Substitutions in a minibinder against a PIN domain-containing protein

The target is a bacterial PIN domain-containing protein: MRLLLDTVILIYAVESPERLSKRAIAALENPENILELSAVSLSEIAIKTALGKLKVSAALARQAVEDLDIRILPYTAGHAFHLFDLPLHHSDPFDRQIIAQAMHERIPIVTCDEKFSLYNGIKLVW

The starting binder is: NEAEEELTPEQRRERRRWRREARRLLRRIREHGEEAVADVFEEARREPNKKARRTFMLELRRALR

Folding the sequences together gives this model.
Amino acid sequence: MRLLLDTVILIYAVESPERLSKRAIAALENPENILELSAVSLSEIAIKTALGKLKVSAALARQAVEDLDIRILPYTAGHAFHLFDLPLHHSDPFDRQIIAQAMHERIPIVTCDEKFSLYNGIKLVW
Amino acid sequence: NEAEEELTPEQRRERRRWRREARRLLRRIREHGEEAVADVFEEARREPNKKARRTFMLELRRALR
Repeated sequence: MRLLLDTVILIYAVESPERLSKRAIAALENPENILELSAVSLSEIAIKTALGKLKVSAALARQAVEDLDIRILPYTAGHAFHLFDLPLHHSDPFDRQIIAQAMHERIPIVTCDEKFSLYNGIKLVW
Repeated sequence: NEAEEELTPEQRRERRRWRREARRLLRRIREHGEEAVADVFEEARREPNKKARRTFMLELRRALR
């Protein structure tokens, strides 16, 4: 099945895998799962690294994506239009875009953020 | 809705096999120290089966953290 990774899940998998839940690890390790990362997550990493909030180079991000066999999910106009209908539970624009993608694509999201449970019709893995 | 459910018996056997291989790679690090880490990761990256490689990377990173 397809799984969309929240940005911090990639960071944990690379830098702090002990912070991943048992369920998240099992989902990442299941060979039948297709792991996907939003293009928005790459932008978030680049922006936060430029601001000094993260220390993740483009090379490190590429290597992590390759190492974990992650497919990049493009952010499309269809995803953006879904954002118009998204209830306002989050203020973080990156999170809102990732949530809109998961709902539009009808794929579960791997996330430790309990606020994601406020959105109806989204499946969470944690 | 099946993302976190238990694997089939065959998938569990495959995962166990790949975890054993990851442990072999980890023994090289224990034997030769931290200087072997880059070489072990490079060898794991050469695994042609992408699902096995993902298992190796997750196990190696967990064991070294």

All structures and outcomes here are computed predictions, untested by experiment.

Round 1. Q: With the starting binder as the reference, what does p.Arg61Trp in helix 3 do? A: Predicted affinity is about the same. Arg61 touches target Val14, hydrogen-bonds to its backbone and forms a salt bridge with Asp67. Tryptophan instead lies against target Ala13, Val14, Asp67 and Leu68, while the binder's N-terminal loop loses some contact. Broader packing may offset these losses. The reference stays.

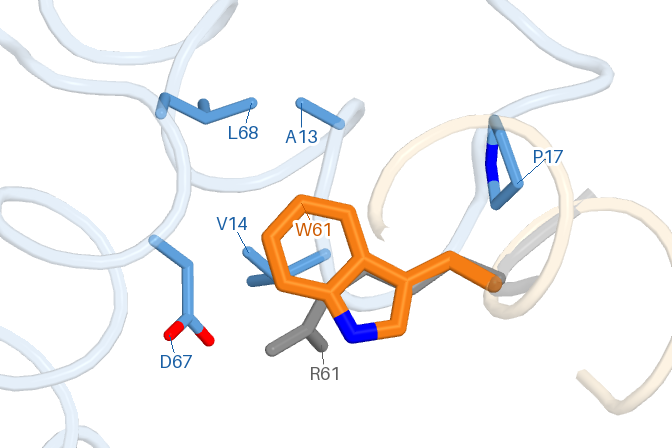
Binder p.Arg61Trp, with the old side chain gray, the new one orange and target Ala13, Val14, Asp67 and Leu68 blue. These views use one predicted model apiece and draw its polar contacts as dashes; the text counts only contacts that most of the models share.

Round 2. Q: How does p.Gln11Ile in helix 1 fare? A: It is predicted to be neutral and is not kept. The contact moves from target Glu32 to Pro31, a reasonable partner for a nonpolar side chain, but binder Ala3 loses its backbone hydrogen bond to target Asn33.

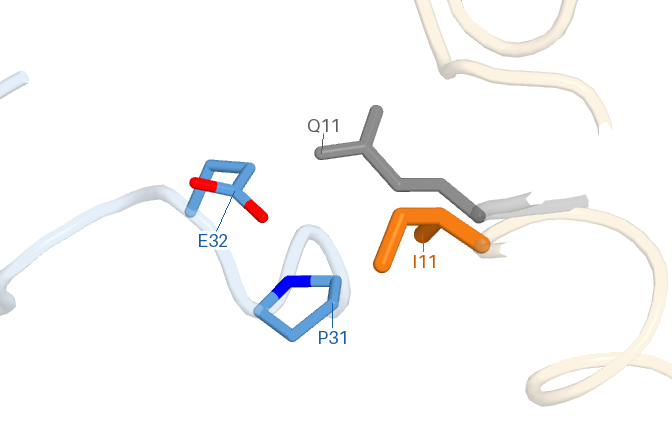
Binder p.Gln11Ile beside target Pro31 and Glu32.

Round 3. Q: And p.Gln11Tyr, at the same position? A: Predicted affinity falls. Glutamine rests against target Glu32, whereas the tyrosine variant cannot be placed reliably. Since isoleucine is tolerated, the ring's bulk may be the difficulty.

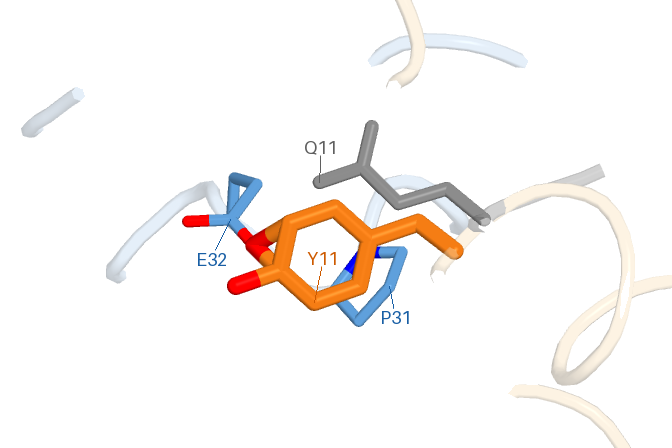
Binder p.Gln11Tyr beside target Pro31 and Glu32.

Round 4. Q: What follows from p.Ala3Gln/p.Arg54Thr, in the N-terminal loop and helix 3? A: Predicted affinity holds roughly level, and neither is kept. Arg54 hydrogen-bonds to the target backbone at Leu28, Asn30 and Asn33 and touches Leu35 and Leu68. In the variant the binder shifts: the shorter Thr54 meets target Leu28 and Glu29, and position 3 leaves target Leu3 and Asn33 for Lys22. New contacts from binder Lys50 may compensate.

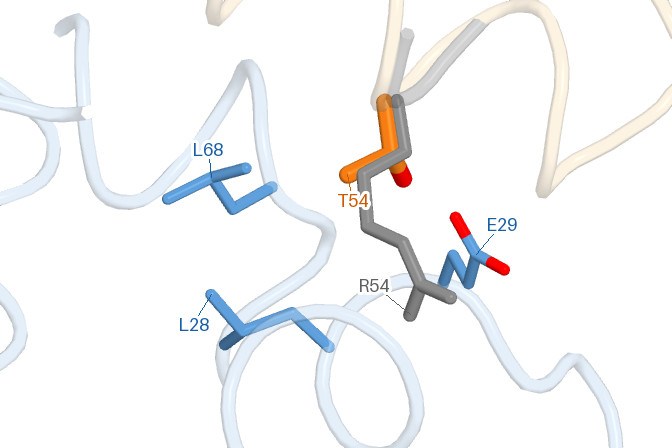
Binder p.Arg54Thr near target Leu28, Glu29 and Leu68, with the old binder overlaid on the new pose.

Round 5. Q: What about p.Leu58Lys in helix 3? A: This variant is predicted to bind far worse. Leu58 nestles against target Leu28, Glu29 and Leu68, and with lysine no dependable binding mode emerges. Putting a charge between leucines probably costs more than pairing with the glutamate could repay.

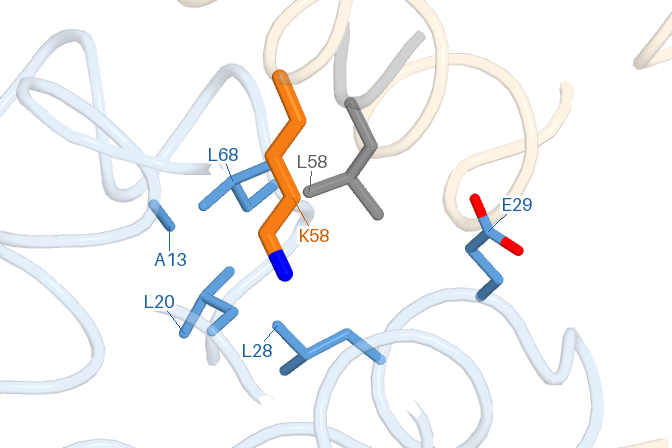
Binder p.Leu58Lys, overlaid on the earlier pose, near target Leu28, Glu29 and Leu68.

Round 6. Q: How does helix 3 respond to p.Lys51Leu/p.Arg54Val? A: Predicted affinity is lower, and the binder's placement becomes uncertain. Lys51 hydrogen-bonds to the backbone of target Pro31 and pairs with Glu32, while binder Arg54 bonds to the neighbouring backbone. Hydrocarbon side chains cannot do either job, a plausible cause, although the substitutions cannot be judged separately.

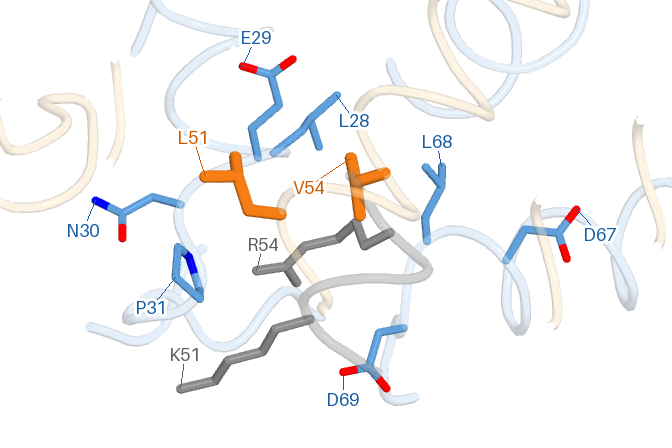
Binder p.Lys51Leu/p.Arg54Val near target Leu28, Asn30, Pro31 and Leu68.

Round 7. Q: What is the effect of p.Leu7Asn in the N-terminal loop? A: It is predicted to be neutral, so the reference stands. Leu7 only grazes target Asn30 and Pro31, and asparagine makes no lasting contact, so there is probably little to lose. Elsewhere, binder Arg15 reaches target Pro31 while binder Ala3 and Glu4 give up contacts.

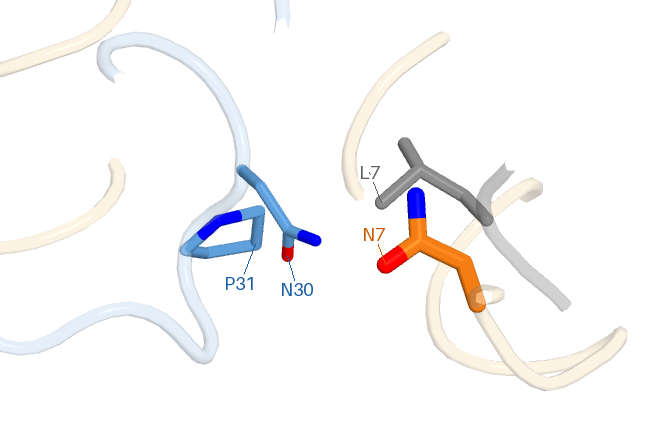
Binder p.Leu7Asn beside target Asn30 and Pro31.

Round 8. Q: What happens with p.Lys50Met, early in helix 3? A: Predicted affinity falls sharply. Lys50 leans on target Asp69, and the variant yields no trustworthy complex. A long nonpolar side chain may sit badly beside that carboxylate, though this contact hardly explains so large a drop.

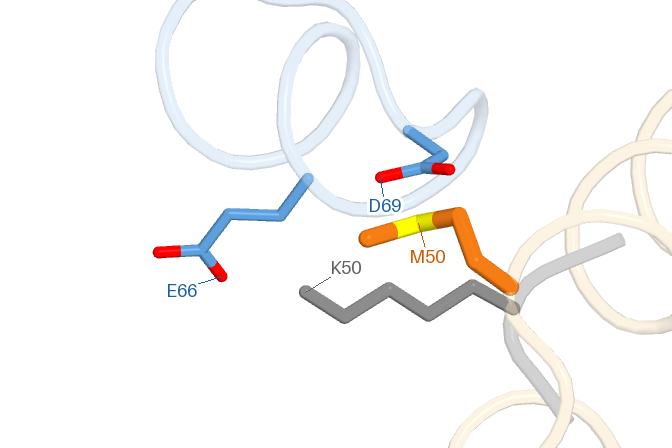
Binder p.Lys50Met, overlaid on the earlier pose, near target Glu66 and Asp69.

Round 9. Q: Where does p.Arg62Glu, late in helix 3, leave the binder? A: It is predicted to bind worse. Arg62 touches target Pro17 and Ile25 and forms a salt bridge with Glu29. The variant's contacts are unresolved, but glutamate would probably repel Glu29 and suit the nonpolar neighbours poorly.

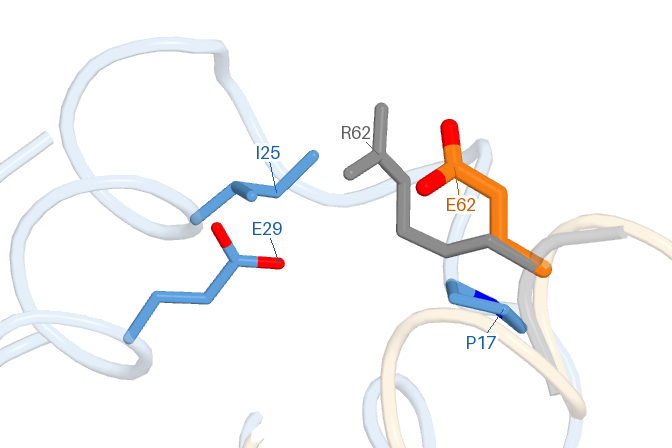
Binder p.Arg62Glu near target Pro17, Ile25 and Glu29.

Round 10. Q: And p.Arg53Leu/p.Arg62Lys, both in helix 3? A: The pair is predicted to be strongly deleterious, with no reliable placement. Arg53 only brushes target Glu66 and Asp67, and Lys62 preserves the charge that faces target Glu29. The old contacts do not explain the result or show which substitution matters.

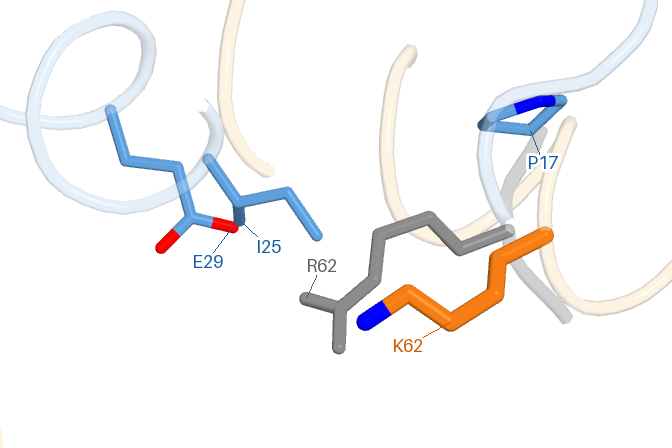
Binder p.Arg62Lys near target Pro17, Ile25 and Glu29.

Round 11. Q: What does p.Met57Lys in helix 3 do? A: Predicted affinity is much lower. Met57 rests against target Asp67, so lysine might seem a natural partner, yet the variant finds no convincing fit. Perhaps this site needs uncharged packing, since binder Arg45 and Arg61 already pair with that aspartate.

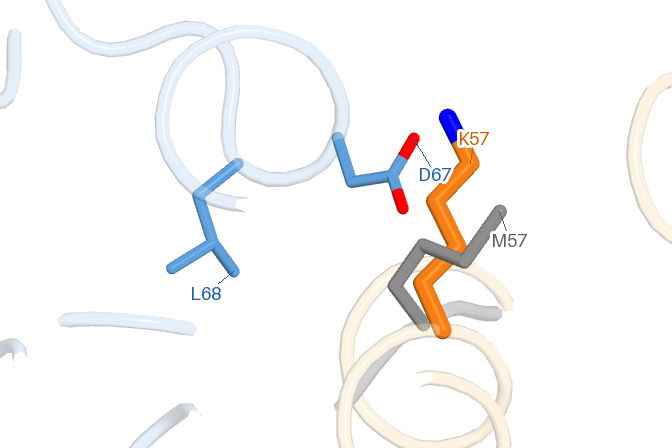
Binder p.Met57Lys beside target Asp67 and Leu68.

Round 12. Q: How does p.Lys50Gly in helix 3 compare? A: Predicted affinity rises, and this variant becomes the reference. Glycine scarcely reaches target Asp69, but binder Arg53 now hydrogen-bonds to the backbone of target Glu66 and lies against Asp67. Binder Arg15 gains target Pro31, while some N-terminal contacts disappear. Set beside methionine, glycine suggests that the charge is dispensable when removing bulk lets neighbours engage.

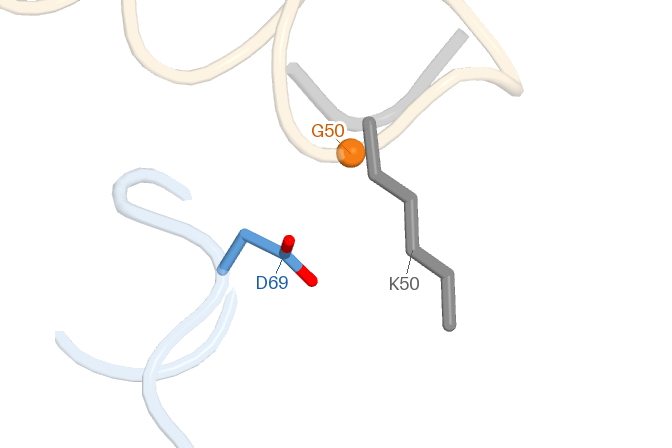
Binder p.Lys50Gly beside target Asp69.

Round 13. Q: What comes of p.Glu6Gly/p.Arg62Phe, in the N-terminal loop and helix 3? A: The pair is predicted to be beneficial, and both enter the reference. Phe62 gives up the salt bridge but covers target Pro17, Leu20, Ile25 and Glu29, a largely nonpolar patch suited to an aromatic ring. Position 6 has no stable contact before or after, making phenylalanine the likelier contributor, though it is not tested alone.

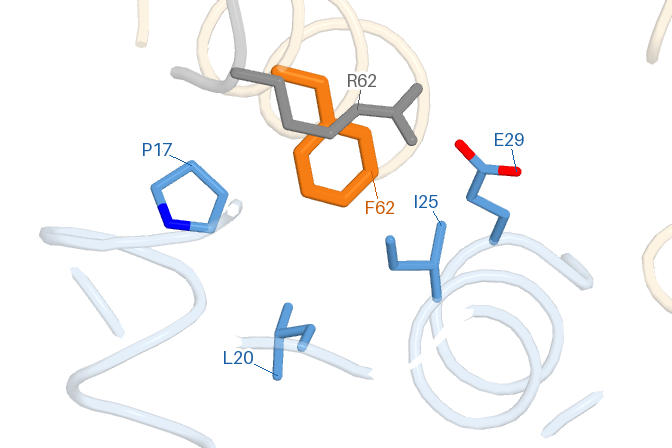
Binder p.Arg62Phe near target Pro17, Leu20, Ile25 and Glu29.

Round 14. Q: What about p.Arg53His/p.Arg61Val in helix 3? A: Predicted affinity falls steeply, and the reference stays. Arg53 by now bonds to target Glu66's backbone and pairs with Asp69, while binder Arg61 links target Val14 and Asp67. The variant cannot be positioned with confidence. Its shorter side chains probably lack the reach and charge for these contacts, but their separate effects are unknown.

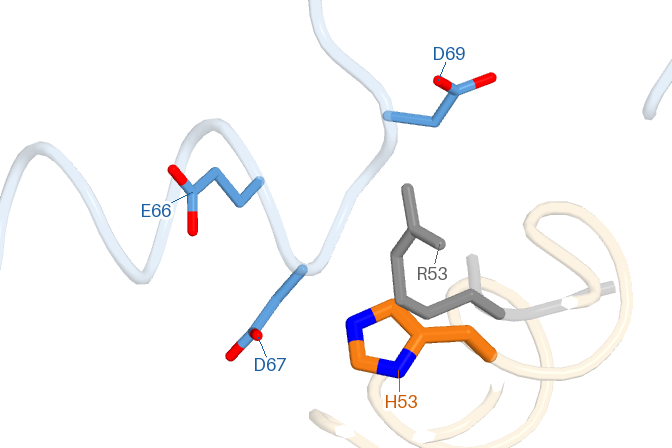
Binder p.Arg53His, overlaid on the earlier pose, near target Glu66, Asp67 and Asp69.

Round 15. Q: How does p.Arg54Gln/p.Arg65Tyr, in helix 3 and at the C-terminus, fare? A: It is predicted to bind far worse and is dropped. Arg54 hydrogen-bonds to the target backbone at Leu28, Asn30, Pro31 and Asn33, and binder Arg65 touches target Pro17 and Glu18. No clear arrangement replaces these contacts. Glutamine probably cannot reproduce arginine's network, though tyrosine may also contribute.

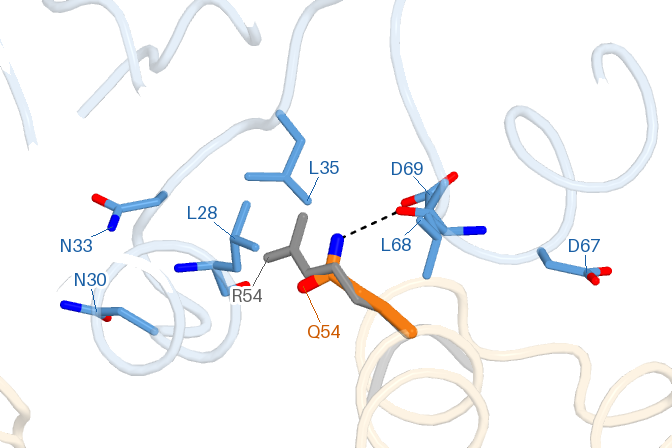
Binder p.Arg54Gln near target Leu28, Asn30, Asn33, Leu35 and Leu68.

Round 16. Q: What happens with p.Arg15Phe in helix 1? A: Predicted affinity is higher, and the variant becomes the reference. A salt bridge to target Glu29 gives way to packing against Glu29 and Pro31, plausibly because aromatic rings sit well on proline. The backbones of binder Ala3 and Glu5 also gain hydrogen bonds to target Asn30, and binder Leu7 settles against target Pro31.

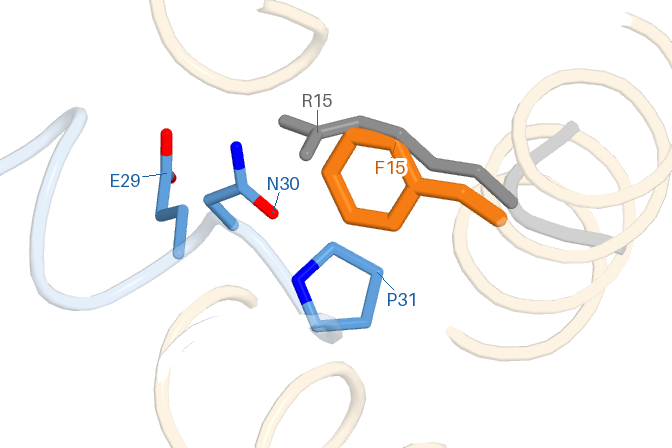
Binder p.Arg15Phe beside target Glu29, Asn30 and Pro31.

The best design, predicted to bind far better than the start, carries p.Glu6Gly/p.Arg15Phe/p.Lys50Gly/p.Arg62Phe: NEAEEGLTPEQRREFRRWRREARRLLRRIREHGEEAVADVFEEARREPNGKARRTFMLELRFALR

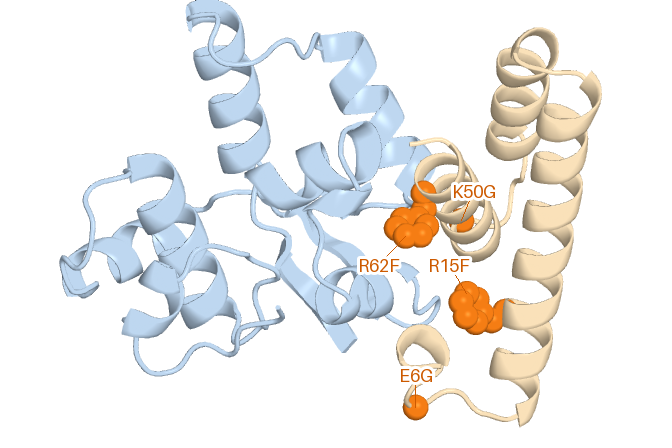
The final complex, with the target pale blue, the binder pale orange and side chains that differ from the start as orange spheres.

Against this target, the predictions favor an interface carried by binder helix 3, with nonpolar Met57 and Leu58 facing target Asp67, Leu68 and Leu28. Long basic side chains surround them: Arg54 for the target backbone from Leu28 to Asn33, Lys51 for target Glu32, and Arg53, Arg61 and helix 2's Arg45 for target Asp67 and Asp69. Support for these comes mostly from contacts and paired substitutions, and Trp61 is tolerated, as is Thr54 alongside Gln3 in a shifted pose.

The predictions also favor glycine at binder position 50 and phenylalanine at 15 and probably 62, where covering target Pro31, Pro17 and Ile25 appears more useful than salt bridges to Glu29. They disfavor lysine at 57 or 58, methionine at 50, glutamate at 62 and tyrosine at 11, as well as every tested replacement of two basic residues together.